# Fitting a nanobody to a GIY-YIG nuclease family protein

How does a binder grip a surface that mixes charged side chains, exposed loop backbone and aromatic rings? Covering a polar group costs it contact with water, while nonpolar groups need a partner of matching shape. This site on a bacterial GIY-YIG nuclease family protein poses both problems to a nanobody.

Target sequence: MKEHRYFVYILTNAGRTVLYTGVTNDLARRLQEHAGGTHDGFTKKYRVRHLLYYEEFGWIQEAIAREKQIKSWPRRRKEALVGSVNPGWVFLEGSFRNVIPGDKP

Starting nanobody: EVQLLESGGGEVQPGGSLRLSCAASGFTISDYAMHWYRQAPGKQREWVSTILENGNTFYAESVKGRFTISRDNAKNTLYLQMSSLRAEDTAVYYCARNDPDEDGPYVWGQGTLVTVKP

Backbone model:
Amino acid sequence: MKEHRYFVYILTNAGRTVLYTGVTNDLARRLQEHAGGTHDGFTKKYRVRHLLYYEEFGWIQEAIAREKQIKSWPRRRKEALVGSVNPGWVFLEGSFRNVIPGDKP
Amino acid sequence: EVQLLESGGGEVQPGGSLRLSCAASGFTISDYAMHWYRQAPGKQREWVSTILENGNTFYAESVKGRFTISRDNAKNTLYLQMSSLRAEDTAVYYCARNDPDEDGPYVWGQGTLVTVKP
């Protein structure tokens, strides 16, 4: 039986000018929500929908703690985290085998 | 004091070229992600180009292939080389730096006007 999966992730806009940290139990659906513009607030205002980074957890409490930790970092530290596994800062959402509709570069 | 000062704007014919400069003081530009934005009259400010600390560059689709962002670390200066200019490129151009404590751009220059004659 597949158990609970939780993801901490970092999104950006086309210009990589803004970083957003979030947590979810369904990263593929959350990425579709951001791409469709149905998620209100910060991510919609800044058109933040491209995935740069994610971590998977088995426990929600660990994911929430990690999200809060990353959110507390200055941008330079978030940049170092992204660069450690994604040095090209390429958008990763395509790896979930879904084309995100409505987001045309 | 942290300051950004844009220069190099002016009037140009369609198809022409300009090089914008952004002189930075009070910080080292190679330590930050640096950006160009523009704002046409009556429009929202829009992103144009980014150079990251690691040197990776990114461009808005509307300027890709025509504009080149670069920096000269010895002069502490950011550049935007613009070519094949069009009327829709008419705008005030701003350079920007991210604040180390903020997730988005915070420090802005005063802007330099680029006018492409119709």
């Amino acid at each position: 039986m597949k158990e609970h999966r939780y993801f901490v992730y970092i999104l950006t806009n086309a210009g990589r000018t803004v970083l957003y940290t979030g947590v979810t139990n369904d990263l593929a659906r959350r990425l579709q929500e951001h791409a469709g513009g149905t998620h209100d607030g910060f991510t919609k205002k800044y058109r933040v929908r491209h995935l740069l980074y994610y971590e998977e957890f088995g426990w929600i409490q660990e994911a929430i703690a990690r999200e809060k930790q990353i959110k507390s970092w200055p941008r330079r530290r978030k940049e170092a985290l992204v660069g450690s596994v994604n040095p090209g800062w390429v958008f990763l959402e395509g790896s979930f085998r879904n084309v995100i509709p409505g987001d045309k570069p | 004091e942290v300051q950004l000062l844009e220069s190099g704007g002016g009037e140009v014919q369609p198809g022409g070229s300009l090089r914008l400069s952004c002189a930075a003081s009070g910080f080292t530009i190679s330590d930050y992600a640096m950006h160009w934005y523009r704002q046409a009259p009556g429009k929202q400010r829009e992103w144009v180009s980014t150079i990251l600390e690691n040197g990776n560059t990114f461009y808005a689709e509307s300027v890709k292939g025509r504009f080149t962002i670069s920096r000269d670390n010895a002069k502490n200066t950011l550049y935007l080389q613009m070519s094949s200019l069009r009327a829709e490129d008419t705008a005030v151009y701003y350079c920007a730096r991210n604040d180390p404590d903020e997730d988005g751009p915070y420090v802005w220059g005063q802007g330099t006007l680029v006018t492409v004659k119709p």

Every structure and outcome here is computed by a predictive model rather than measured. Residues are numbered sequentially along each chain, not by an antibody scheme, and CDR1, CDR2 and CDR3 are the binder's variable loops. Each step makes its replacements on the best design so far.

## Step 1: P100->D

The binder's P100, in CDR3, shares a backbone-to-backbone hydrogen bond with target R75. Assuming the binder acquires P100->D, the complex is predicted to be more stable, and the replacement is kept.

D100 only grazes R75, so direct contacts do not explain the gain. A negative charge may simply suit this arginine-rich part of the target.

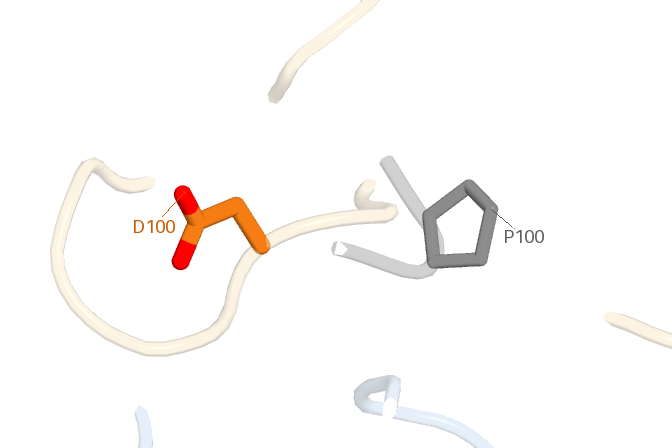
P100->D, with the old binder laid onto the new pose, has the old side chain in gray and the new in orange; target residues, otherwise blue, are too distant to draw. The close-ups each come from a single predicted structure, whose polar contacts are dashed; the text goes by what most predictions agree on, which may be fewer bonds.

## Step 2: N56->L

In CDR2, N56 hydrogen-bonds to the backbone of target P87. Benchmarked against the best design so far, the N56->L variant ranks about equally for predicted binding and is not kept.

L56 rests against target G88 and W89. Elsewhere, binder E102 meets target Y20, and binder Y106 bonds to the backbone of target T17. The new contacts may just offset the lost hydrogen bond.

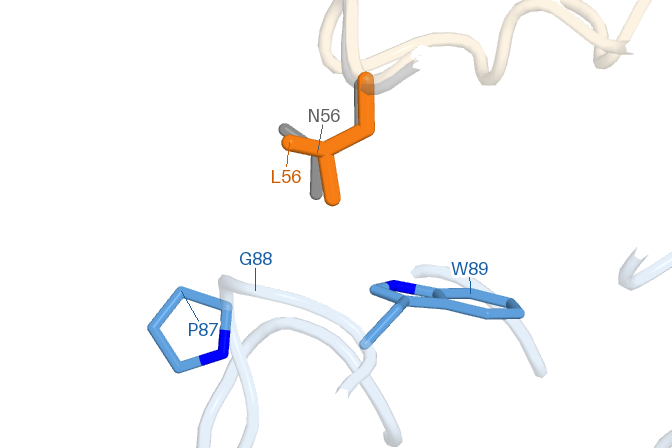
N56->L is shown with target P87, G88 and W89.

## Step 3: Y32->R, T50->S and N56->L

The binder's Y32, in CDR1, brushes target R76, while T50 and N56 hydrogen-bond to the target backbone at G15 and P87. For this variant, the predicted affinity improves, and all three replacements carry forward.

R32 lies against target R76 despite their like charges, S50 keeps the G15 bond, and L56 covers G88 and W89. Since N56->L alone changes little, the gain probably involves the other replacements or the combination.

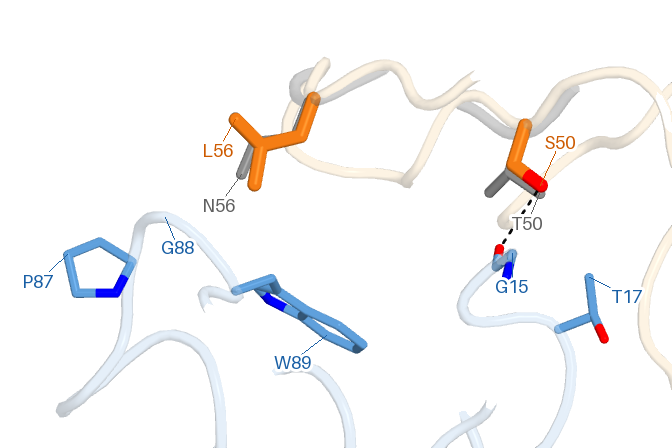
N56->L and T50->S appear with target G15, T17, P87, G88 and W89.

## Step 4: A33->F, L56->W and D100->S

Binder A33 sits at the fringe of target R75 and E79, and L56 contacts target G88 and W89. D100 now touches target P74 and shares a backbone hydrogen bond with R75. By the model's reckoning, this variant is a far weaker binder than the best design so far, and it is dropped.

No reliable pose emerges. Two bulky new rings could crowd the interface, but no single replacement can be blamed.

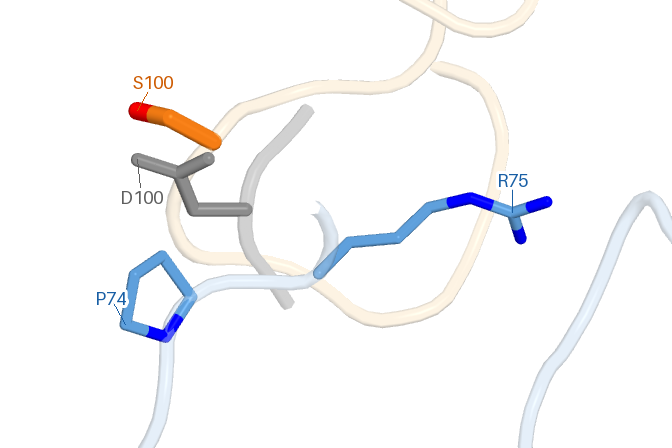
D100->S is shown near target P74 and R75, with the variant laid onto the earlier pose.

## Step 5: F58->M, N98->Q and E102->F

Binder F58 leans on target R16. N98 bonds to the backbone of target T17 and touches R75, while E102 has no steady partner. With these replacements, the complex is expected to be far less stable, so none is kept.

The model cannot place this binder with confidence. Losing the ring at 58 or lengthening the amide at 98 might spoil a close fit, though the effects cannot be separated.

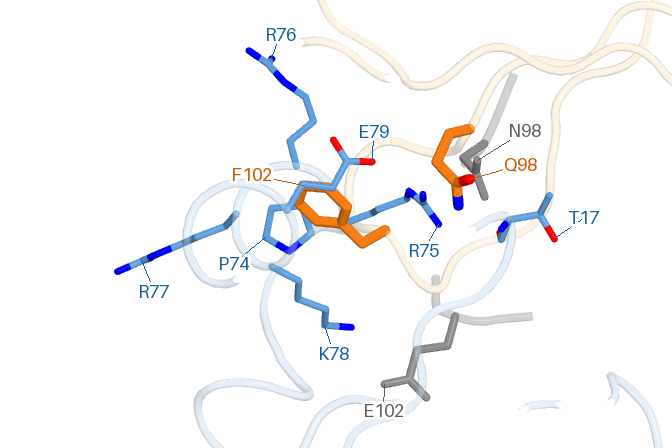
E102->F and N98->Q are laid onto the earlier pose, beside target T17 and P74 through E79.

## Step 6: E53->I

The binder's E53, in CDR2, lies near another negative charge, target E79. Against the best design so far, the E53->I variant ranks higher for predicted binding and takes its place.

I53 nestles against target R76 and E79. It probably relieves repulsion while offering a nonpolar surface to the hydrocarbon stems of those charged side chains.

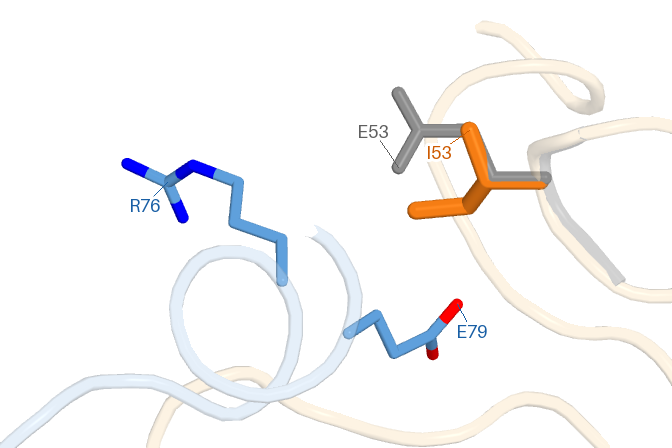
E53->I is shown with target R76 and E79.

## Step 7: N98->Y

In CDR3, N98 hydrogen-bonds to the backbone of target T17 and contacts R75. For the N98->Y variant, the computed affinity declines, so asparagine stays.

Y98 touches target V18 and R75 but loses the hydrogen bond. Binder Y106 gains bonds to T17, while binder P105 loses its contact there. The short amide seems to fit this stretch of backbone in a way the rearranged loop cannot match.

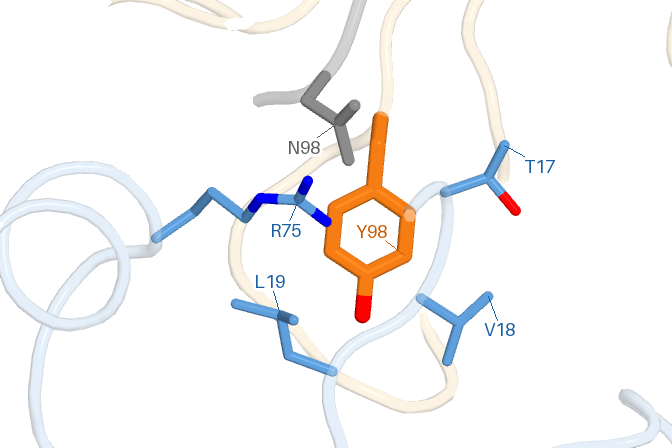
N98->Y appears with target T17, V18, L19 and R75.

## Step 8: S50->N

The binder's S50 hydrogen-bonds to the backbone of target G15. The model reckons the S50->N variant a weaker binder than the best design so far, and it is set aside.

N50 preserves the bond, but the binder's framework residue W47 loses contact with target A14. The larger amide may nudge the target loop away from this neighbor.

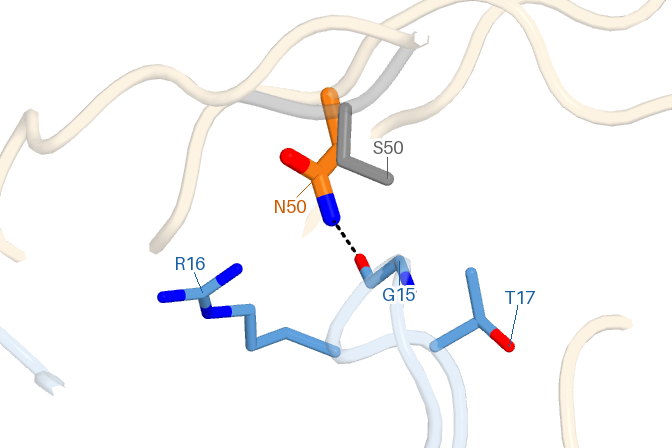
S50->N is shown with target G15, R16 and T17.

## Step 9: D103->E

In CDR3, D103 forms a salt bridge with target K78. If the binder acquires D103->E, the complex is predicted to be about as stable as before, and aspartate is retained.

One carbon longer, E103 gives up the bridge and lies against target F42. The exchange may be even because exposed salt bridges often add little in water.

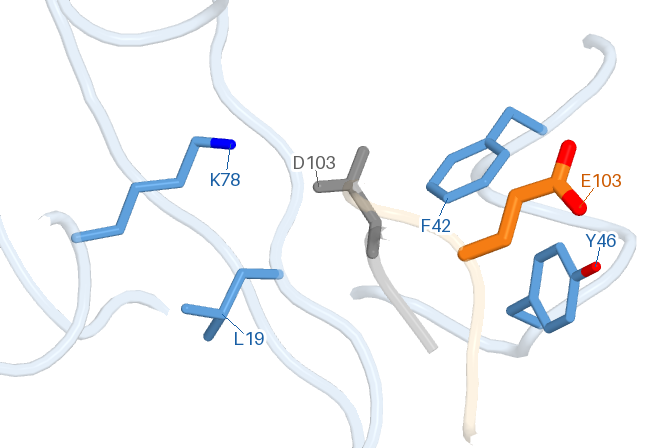
D103->E appears with target L19, F42, Y46 and K78.

## Step 10: D100->L

In the best design so far, D100 touches target P74 and R76, shares a backbone bond with R75 and forms a salt bridge with R76. Benchmarked against that design, the D100->L variant ranks lower for modelled binding and is dropped.

L100 only skims those three residues. Leucine branches much as aspartate does but lacks its charge, which suggests that the carboxylate helps hold the loop here.

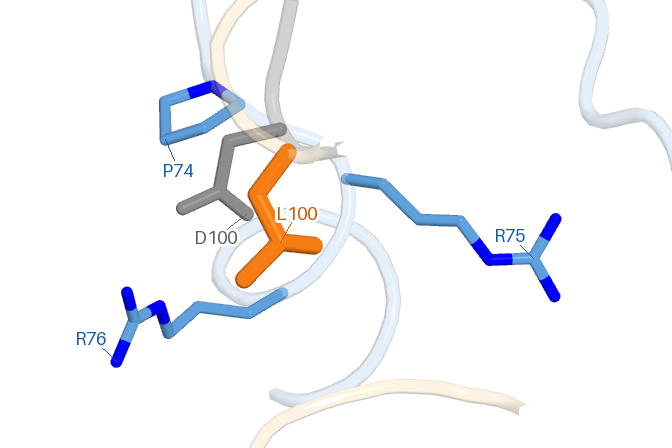
D100->L is shown with target P74, R75 and R76.

## Step 11: D100->Y

An aromatic ring now replaces the same aspartate, the binder's partner for target P74, R75 and R76. For the D100->Y variant, the predicted affinity declines, and D100 remains.

Y100 finds no lasting target contact. Proline, leucine and tyrosine all trail aspartate, consistent with a preference for negative charge beside these arginines.

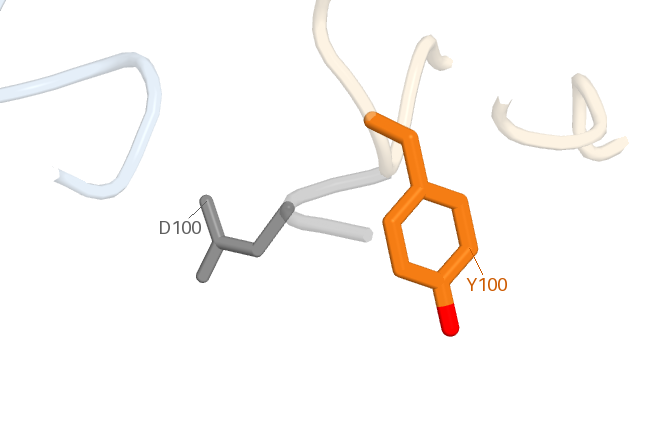
D100->Y is shown with the old binder laid onto the new pose and no target residue near enough to draw.

## Step 12: L52->Y

In CDR2, L52 rests on the ring of target W89. By the model's reckoning, the L52->Y variant binds far more weakly than the best design so far, so leucine stays.

The pose is too uncertain for contacts to be read. Tyrosine may be too long or too polar for the space leucine fills.

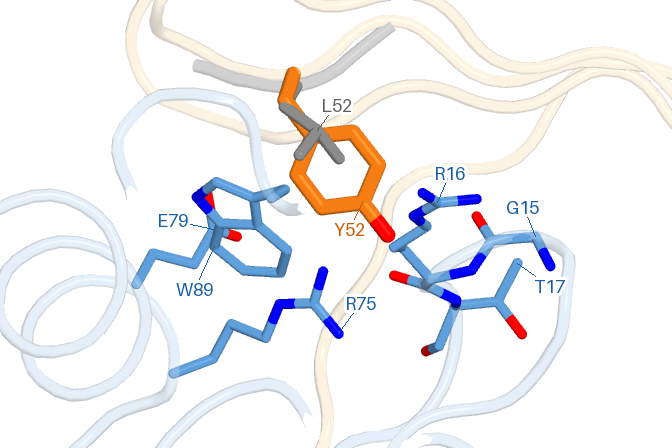
L52->Y is laid onto the earlier pose among target G15, R16, T17, R75, E79 and W89.

## Step 13: S50->T, G104->Y and Y106->A

Binder S50 bonds to the backbone of target G15. In CDR3, G104 scarcely reaches target T17 and V18, and Y106 has no steady contact. Assuming the binder acquires all three replacements, the complex is predicted to be more stable, and they carry forward.

T50, the starting residue restored, keeps the G15 bond, and A106 has no steady partner. Y104 settles against target V18, F42 and Y46. Binder D103 adds packing with target K78, while D100 leaves target P74. Covering a hydrophobic patch with the new ring is a plausible cause, but no variant isolates it.

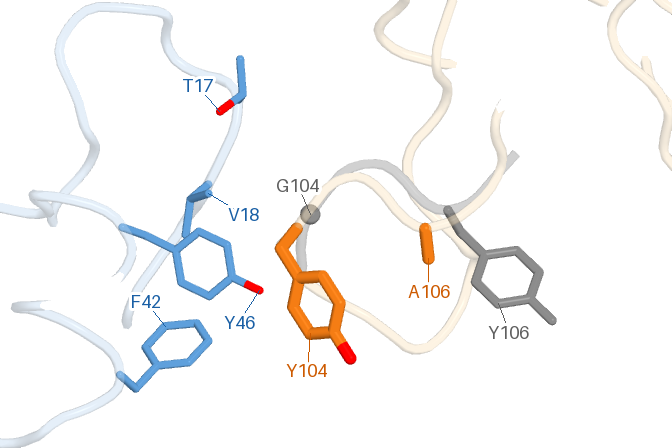
G104->Y and Y106->A appear with target T17, V18, F42 and Y46.

## Step 14: L52->Y, F58->D and D103->S

Binder L52 contacts target W89, and F58 contacts target R16. D103 lies against target L19 and K78, with a backbone hydrogen bond to the first and a salt bridge to the second. Compared with the best design so far, this variant ranks far lower for predicted binding and is discarded.

Its placement on the target is unresolved. L52->Y could suffice to explain the loss, given step 12, though the other replacements may contribute.

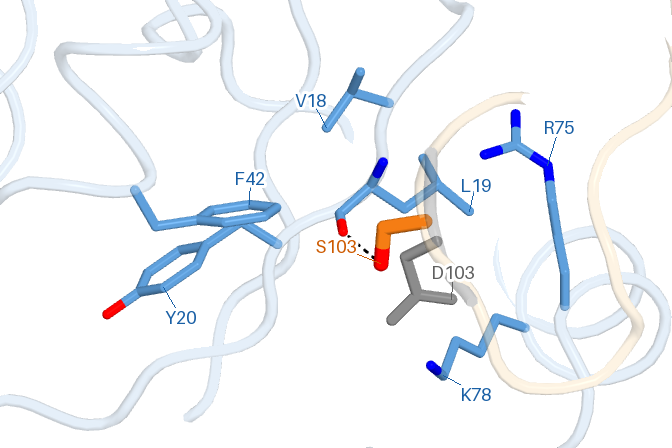
D103->S is shown with target V18, L19, Y20, F42, R75 and K78.

## Step 15: D103->G

Glycine removes the side chain of binder D103, which engages target L19 and K78. For the D103->G variant, the computed affinity holds roughly steady, and the design stays as it is.

G103 makes only glancing contact with target T17, V18 and F42. Binder Y37 loses its bond to T17 and Y104 loses V18, while D100 regains target P74. As in step 9, the K78 salt bridge appears dispensable.

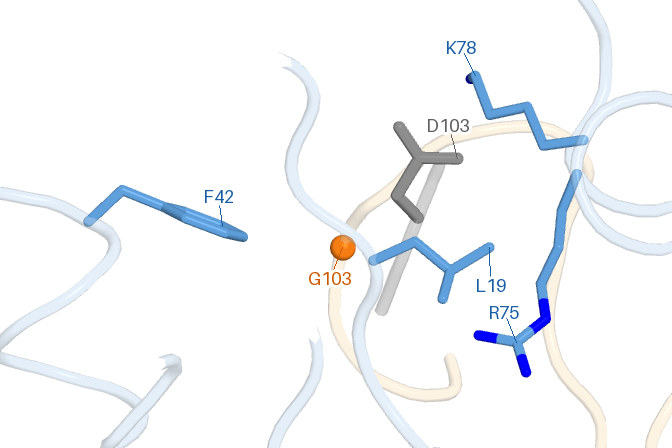
D103->G appears with target L19, F42, R75 and K78.

## Step 16: A33->S

In CDR1, A33 is just within reach of target R75 and E79. The model rates the A33->S variant about as good a binder as the best design so far, and alanine is retained.

S33 hydrogen-bonds to E79, and binder D100 regains target P74. The new bond may only repay the cost of taking both polar groups away from water.

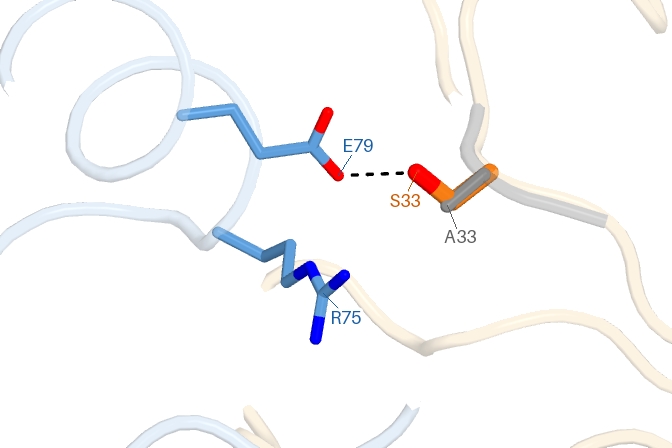
A33->S is shown with target R75 and E79.

## Step 17: L52->Y

Binder L52 still rests on target W89, now in a design carrying the replacements from step 13. Should this binder acquire L52->Y, the complex is expected to be far less stable, so leucine again stays.

Y52 touches target R16, E79 and W89, and hydrogen-bonds to R75 and the R16 backbone. However, binder I53 loses target R76 and E79, and binder W47 loses target A14. The ring seems to win its contacts by displacing its neighbors.

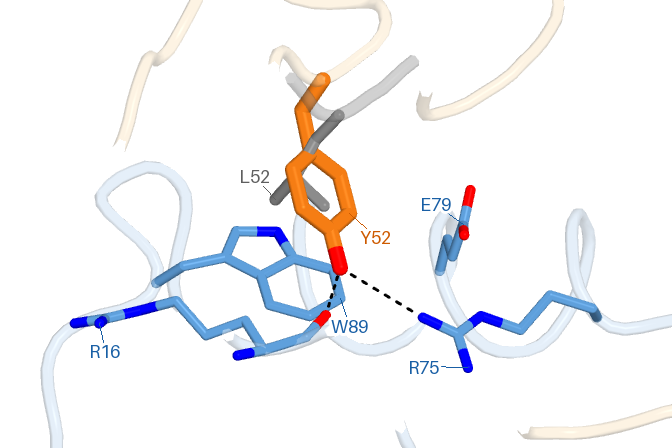
L52->Y appears with target R16, R75, E79 and W89.

## Step 18: R32->Q

The binder's R32 holds a positive charge close to target R76. Benchmarked against the best design so far, the R32->Q variant ranks about equally for predicted binding and is not adopted.

Neutral Q32 hardly meets R76. Removing the like charge brings no clear benefit, perhaps because water already screens the two arginines.

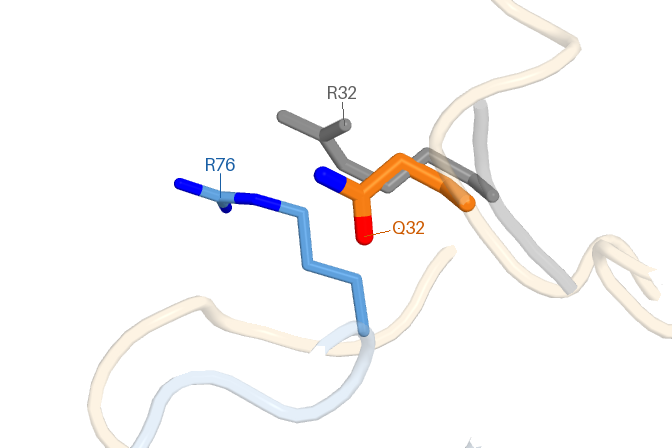
R32->Q is shown with target R76.

## The resulting design

The best design overall comes from step 13. It differs from the start by Y32->R, E53->I, N56->L, P100->D, G104->Y and Y106->A. Its predicted binding is far better than the start's, and its interface is modelled with confidence.

Final nanobody: EVQLLESGGGEVQPGGSLRLSCAASGFTISDRAMHWYRQAPGKQREWVSTILINGLTFYAESVKGRFTISRDNAKNTLYLQMSSLRAEDTAVYYCARNDDDEDYPAVWGQGTLVTVKP

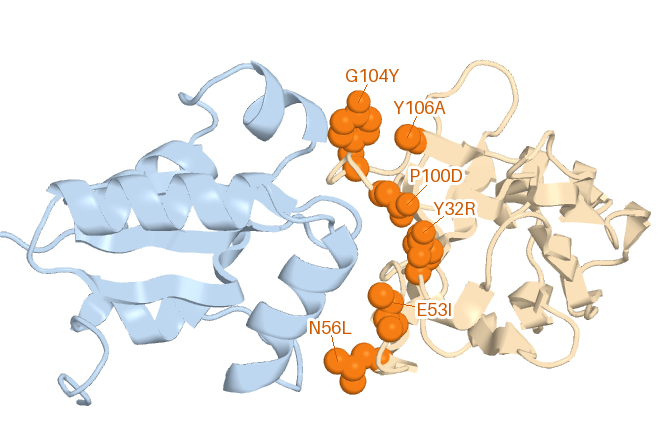
The whole final complex shows the target in pale blue, the binder in pale orange and the side chains that differ from the start as orange spheres.

## What this target wants from a binder

The predictions favor a close fit around the target loop from A14 to T17. Binder H35, Y37, W47 and P105 surround T17, and the ring of F58 meets R16, although none of these is varied alone. Compact polar side chains suit the loop's backbone: threonine or serine at binder position 50 and asparagine at 98.

Around that core, the model favors aspartate at binder position 100 beside target R76, leucine at 52 against target W89, and isoleucine over glutamate at 53 near target E79. The best design also sets L56 against target G88 and W89, and Y104 against target V18, F42 and Y46, though both arrive in groups of replacements. Binder positions 32, 33 and 103 tolerate the single replacements tried.

The predictions argue most strongly against tyrosine at binder position 52, and also against tyrosine at 98, asparagine at 50, and leucine or tyrosine at 100. Combinations that replace F58 or put large rings at 33 and 56 call for caution. On this surface, a new contact is best judged alongside the neighboring contacts it costs.